# Shaping a minibinder for a Bdellovibrio ferredoxin domain

How can a small helical protein grip a surface where greasy side chains lie among hydroxyls, charges and exposed backbone? It must cover the nonpolar parts without stranding polar groups away from water. That is the problem posed by this site on a (2Fe-2S) ferredoxin domain-containing protein from Bdellovibrio. Nothing here is measured in a laboratory: all structures and binding effects are computed.

Target sequence: MKHEENPWSKGIVLICTKCHKSISPKLLEEEGNSADNLKMFLKKSFKESGDGSKIRVVTTSCLDVCIDDTQAVTFASTEGETETFAIHPEKDREKLLKHLYQKIK

Starting binder, 86 residues: SSLIDQLLERAENYTGNDTVEIARLLRAIGRNAEPKQYDRANSIAVRFLMKFAKKSKVVANISMLVSAKMEPDGDVPASYFDPDNQ

The predicted pose of the binder on its target:
């Protein structure tokens, strides 16, 4: 049986694009889809810290988590662990980033 | 319908727990999906990832690969989905 390898060593972050429709516009300062903005923030941060080979950030249309006024985000590790968050996509992005750094050490 | 459309429909309707079959479906989707099918393929991959993350490392990893490839600027080579390439 051949070894399965991902092009990233620690995991993947999945950000739901549908959540934007359930977030009241008054809660958001940035234009555009909240998932795309969060993806750009996380990708930039991981590139700047040199962690781009450890973790991949992608958007997806469904995570089966739909809580009004929140952005669903899942971290799935290469060790089989998953964590799902319902966060404010702008106010909580630094906290999410700090948590993800702990997970990819 | 095309081969990729048949694969996507089969995976969308699949409710079983045969992780060997799921991995085969996901690899075939990863190899054959074109940009117009990326949203469907990604949704399938995320569903299998969330359902099988703790149950099958193989299904979880293949699901992650499919989802990463279906991202508009994805850089996952098609060779990651070859049956003999693990």

The binder meets the target mainly through helices 3 and 4 and the loop that follows. Each mutant is built on the current lead and compared with it.

## K57Y, M64L, E71N and N85D

What do these mutations in helix 4 and the loop do?

Result: Computed binding goes down sharply, and no reliable pose emerges. In the starting binder, Met64 rests on the target's Trp8, Ile12 and Ala76, while Lys57 and Glu71 form salt bridges with its Glu79 and Lys39. Neutral replacements cannot keep those bridges, and branched leucine may fit differently. Asn85 has no steady partner.

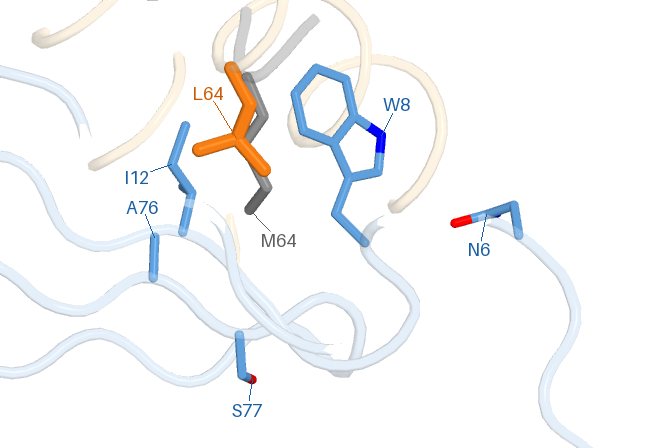
M64L near target Asn6, Trp8, Ile12, Ala76 and Ser77, with the old side chain gray, the new one orange and target residues blue. Throughout, dashed lines are the polar contacts of just the one model drawn; the text follows the consensus of the predictions, so the two can differ.

## K54R, E71D and D84N

How does a chemically conservative set fare?

Result: It underperforms badly in silico, with no dependable pose. Binder Lys54 only grazes target Gly80, and Asp84 makes no lasting contact. Glu71, however, reaches the target's Lys39, Val58 and Thr59 backbone, so the shorter reach of aspartate is a plausible cause.

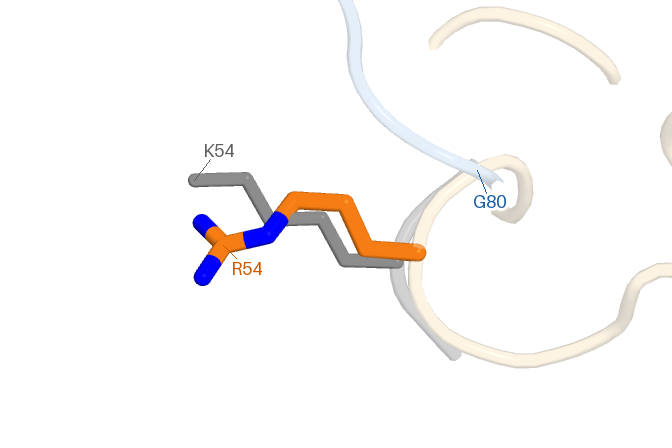
K54R beside target Gly80, laid onto the earlier design's pose.

## R27Q, A68K, D75E and V76E

What follows from moving charges around?

Result: The predicted effect is strongly negative, and the binder's placement becomes uncertain. On helix 2, Arg27 gives up the charge that pairs with target Glu4. Lysine may crowd target Trp8, where helix 4 offers only a small alanine. Binder Asp75 and Val76 merely brush target Arg56.

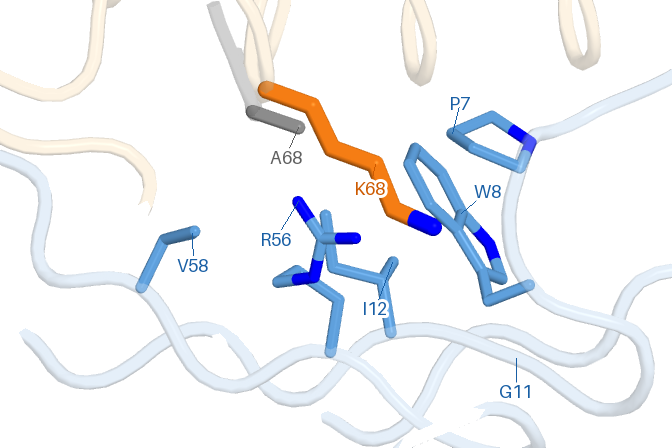
A68K near target Pro7, Trp8, Ile12 and Arg56, overlaid on the earlier pose.

## N42Q, I62V and Q86G

Do these changes in side-chain length matter?

Result: Computed binding goes down, and the pose is unresolved. Asn42 on helix 3 hydrogen-bonds to target Thr60 and the Thr59 backbone, and longer glutamine may overshoot. Binder Ile62 and Gln86 both lean on target Glu4, which smaller residues probably cover less well.

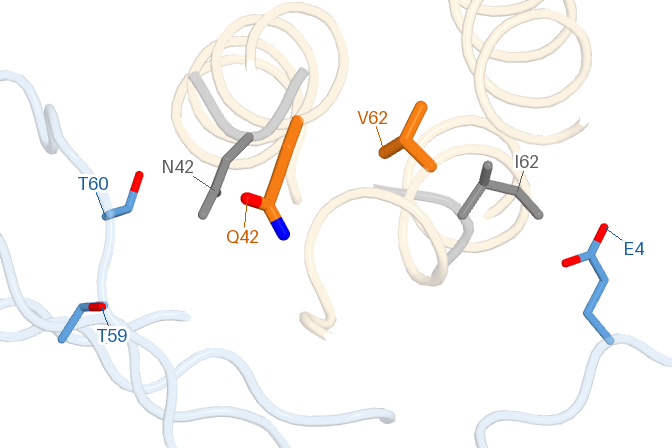
N42Q and I62V with target Glu4, Thr59 and Thr60, set on the earlier pose.

## N42S

What does serine alone do at binder position 42?

Result: The mutant outperforms the starting design in silico and becomes the current lead. Serine keeps the hydrogen bond to target Thr60 but loses asparagine's packing there and its bond to the Thr59 backbone. These contacts do not explain the gain; perhaps a compact hydroxyl lets helix 3 settle more easily.

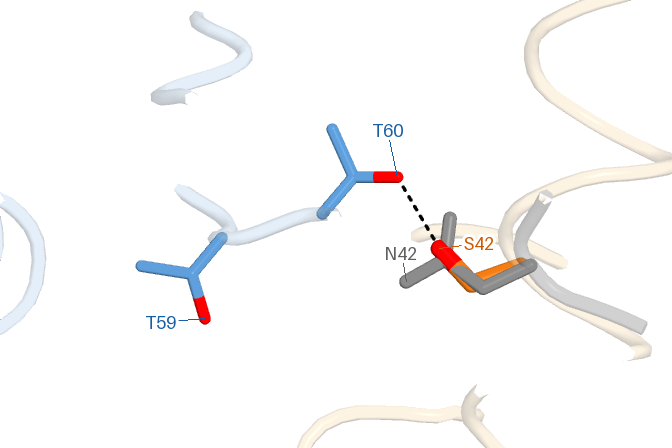
N42S beside target Thr59 and Thr60.

## S42E, K54E and L65F

How are two glutamates and an aromatic ring received?

Result: Computed binding falls steeply, leaving no trustworthy pose. Glutamate puts length and charge where binder Ser42 meets target Thr60. Phenylalanine may be awkward where Leu65 lies against target Pro7 and Trp8, and K54E reverses a peripheral charge.

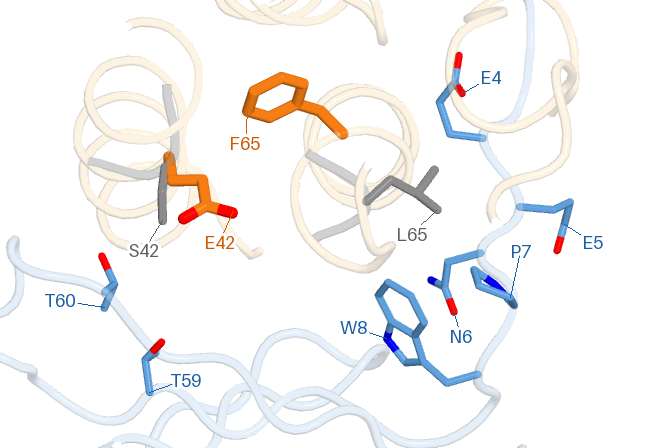
S42E and L65F near target Pro7, Trp8, Thr59 and Thr60, superposed on the earlier pose.

## R27F, S42N and D84F

What if asparagine returns alongside two phenylalanines?

Result: The mutant does far worse in silico and has no well-defined pose. S42N undoes a favorable mutation, while R27F rules out the salt bridge to target Glu4. Binder position 84 has no steady partner, so its new ring may simply be exposed.

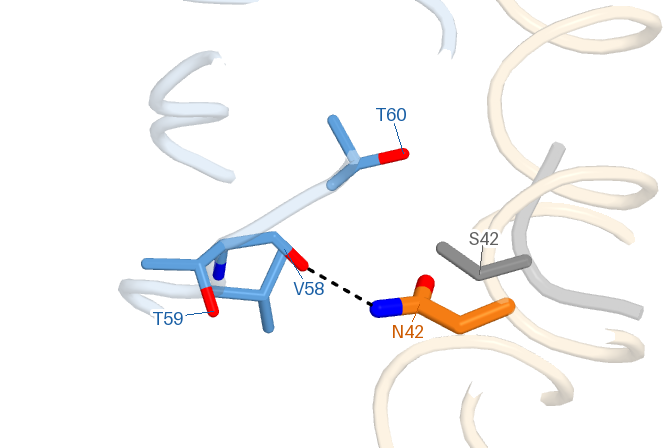
S42N beside target Val58, Thr59 and Thr60.

## L49F, K54S and Y80I

What comes of exchanging aromatic and aliphatic residues while trimming a lysine?

Result: A large negative effect is predicted, with the pose in doubt. Leu49 on helix 3 sits against target Ala76, where a rigid ring may not fit. Isoleucine also lacks the flat face that binder Tyr80 can offer target Pro7. Lys54 has little contact to lose.

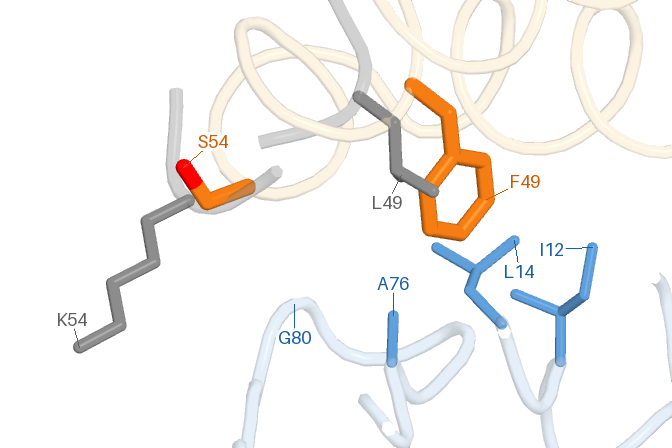
L49F and K54S with target Ile12, Leu14, Ala76 and Gly80.

## L65M, D84L and N85V

How does the binder respond to three nonpolar replacements?

Result: Computed binding drops a long way, and no firm pose is found. Flexible methionine may cover target Pro7 and Trp8 less snugly than Leu65. The other mutations make the tail greasy where it has almost no target contact to bury them.

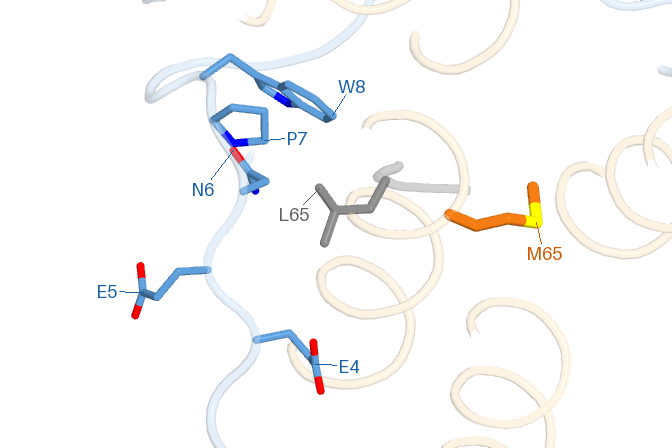
L65M near target Asn6, Pro7 and Trp8, placed on the earlier pose.

## S43P, N61L and E71R

What happens with proline, leucine and arginine at these positions?

Result: The predicted effect is heavily negative, with no convincing pose. Binder Ser43 and Asn61 hydrogen-bond to target Ser61 and Asn6 respectively, which neither new side chain can do. Proline may also distort helix 3, and Arg71 would face a like charge in target Lys39.

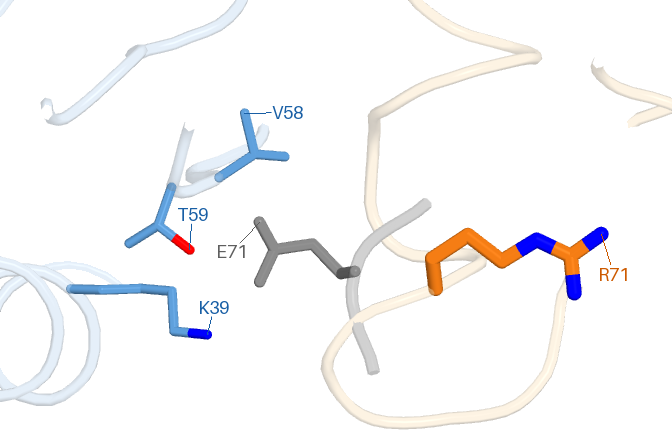
E71R with target Lys39, Val58 and Thr59, laid over the earlier pose.

## K54R, M64A and Y80F

What is the effect of pairing two mild mutations with an alanine?

Result: This mutant underperforms the current lead by a wide margin in silico, without settling on a pose. Alanine probably leaves a hollow where Met64 spans target Trp8, Ile12, Ala76 and Thr78. The other mutations retain the binder's charge near target Gly80 and its ring at Pro7.

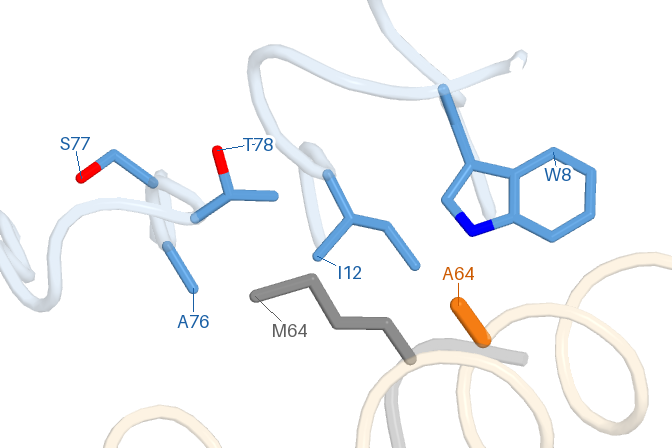
M64A with target Trp8, Ile12, Ala76, Ser77 and Thr78.

## N61E, M64V and Q86L

How do these mutations in helix 4 and the tail turn out?

Result: Computed binding goes far down, and the pose is unreliable. Valine lacks Met64's reach across the target's nonpolar patch and suits helices less well. Glutamate cannot donate a hydrogen bond as Asn61 can at target Asn6, and leucine replaces a polar residue beside target His3 and Glu4.

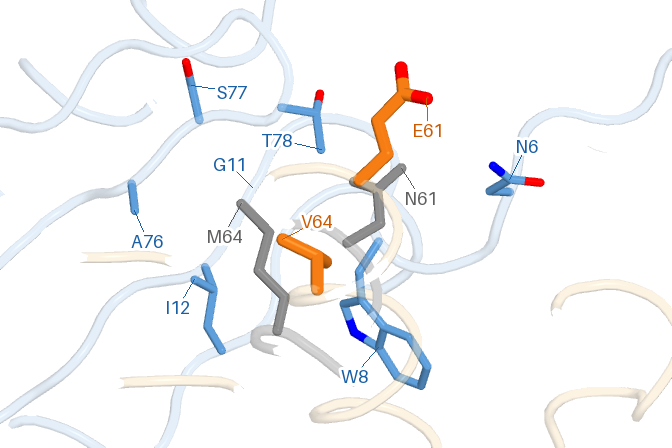
M64V and N61E near target Asn6, Trp8, Ile12 and Ala76.

## A53G, S63A and S67I

What do glycine in helix 3 and two nonpolar residues in helix 4 bring?

Result: The predicted effect is positive, and this becomes the current lead. Binder Ile67 presses on target Leu14, which serine only skims, plausibly extending the hydrophobic interface. Gly53 loosens contact with target Gly80, and Ala63 has no steady partner.

Elsewhere, binder Lys57 gains packing on target Glu79, and Asn61 packs against target Thr78 and bonds to its backbone. Binder Val46, Met64 and Asp73 lose their respective contacts with target Thr60, Thr78 and Lys43. No single mutation can be credited.

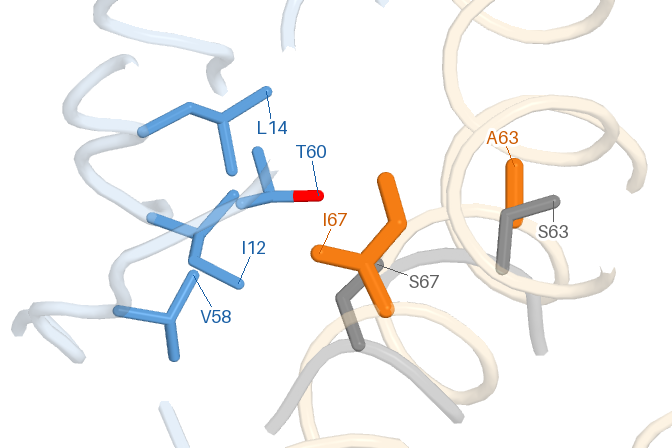
S67I and S63A with target Ile12, Leu14, Val58 and Thr60.

## V46S, L49Q, A68F and E71L

What if helix 3 becomes more polar and later positions more greasy?

Result: Computed binding plunges, and no credible pose remains. Glutamine brings polarity to Leu49's contact with target Ala76 and Thr82, while Val46 has only glancing contacts to lose. Phe68 may collide with target Trp8, and Leu71 cannot pair with target Lys39 or the Thr59 backbone.

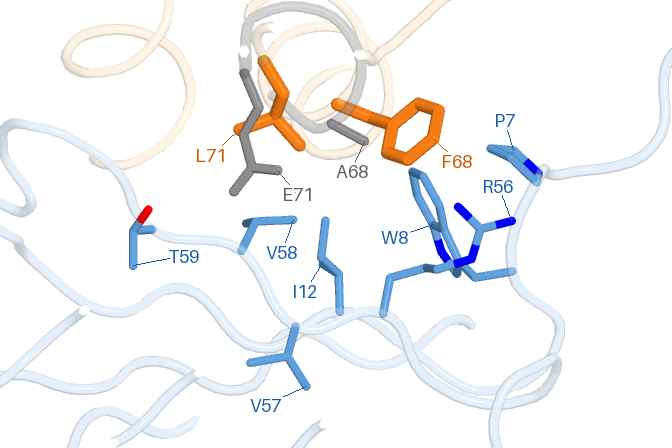
A68F and E71L near target Trp8, Ile12, Val58 and Thr59.

## E9R, G53S, P72K and V76I

How does this scattered set compare?

Result: Computed binding goes up, and all four mutations are carried forward. Ser53 on helix 3 nestles against target Gly80 and hydrogen-bonds to its backbone, which glycine leaves accessible. In the binder's loop, Ile76 gains packing on target Pro7. Arg9 and Lys72 make no steady contacts, so the new pairings are likely, though unproven, explanations.

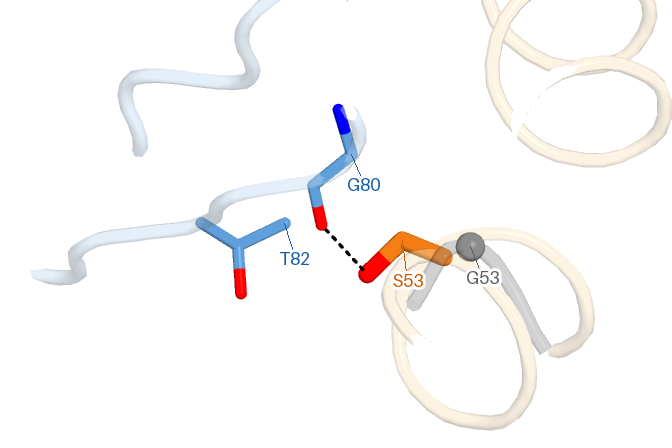
G53S beside target Gly80 and Thr82.

## S42R, K57Y, E71D and D84T

What do these four mutations do together?

Result: In silico, the mutant greatly underperforms the current lead. Binder Arg42 loses the hydrogen bond to target Thr60, and Tyr57 loses the salt bridge and packing with target Glu79. Asp71 keeps target Lys39 and Val58 but no longer bonds to Thr59, suggesting that length matters as well as charge. Binder Ser53 also lets go of target Gly80, while position 84 stays unengaged.

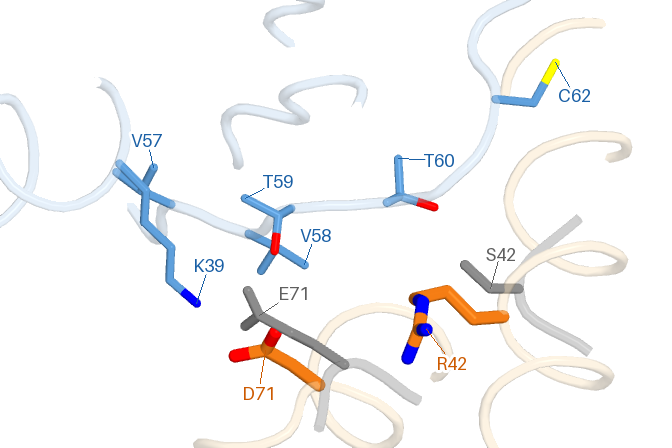
E71D and S42R near target Lys39, Val58, Thr59 and Thr60.

## What does this target want from a binder?

The best design carries E9R, N42S, A53S (by way of glycine), S63A, S67I, P72K and V76I. It far outperforms the start in silico, with a confidently predicted interface.

Final sequence: SSLIDQLLRRAENYTGNDTVEIARLLRAIGRNAEPKQYDRASSIAVRFLMKFSKKSKVVANIAMLVIAKMEKDGDIPASYFDPDNQ

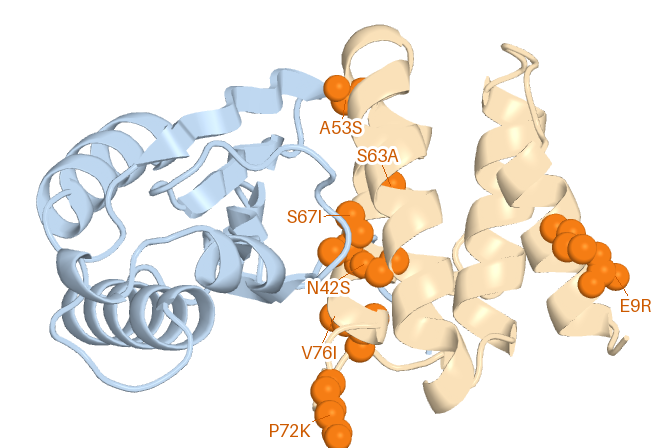
The final complex, with the target pale blue, the binder pale orange and side chains that differ from the start as orange spheres.

The predictions favor a fitted nonpolar center. Binder Met64, Leu65, Ile67 and small Ala68 cover the target's Pro7, Trp8, Ile12 and Leu14. Binder Leu49 and Met50 meet target Ala76 and Thr74, while Ile76 and Tyr80 flank target Pro7.

Around that center, they favor polar groups of the right length: binder Ser42 for target Thr60, Ser53 for the Gly80 backbone, and Asn61 for Asn6 and the Thr78 backbone. Binder Lys57 and Asp75 complement target Glu79 and Arg56, and Glu71 reaches both target Lys39 and Thr59.

The predictions argue against shortening or neutralizing binder Glu71, replacing Met64 or Leu65, enlarging positions 42 or 68, and adding grease to the tail. Only N42S is tested alone, so the other preferences are inferred from combined mutations.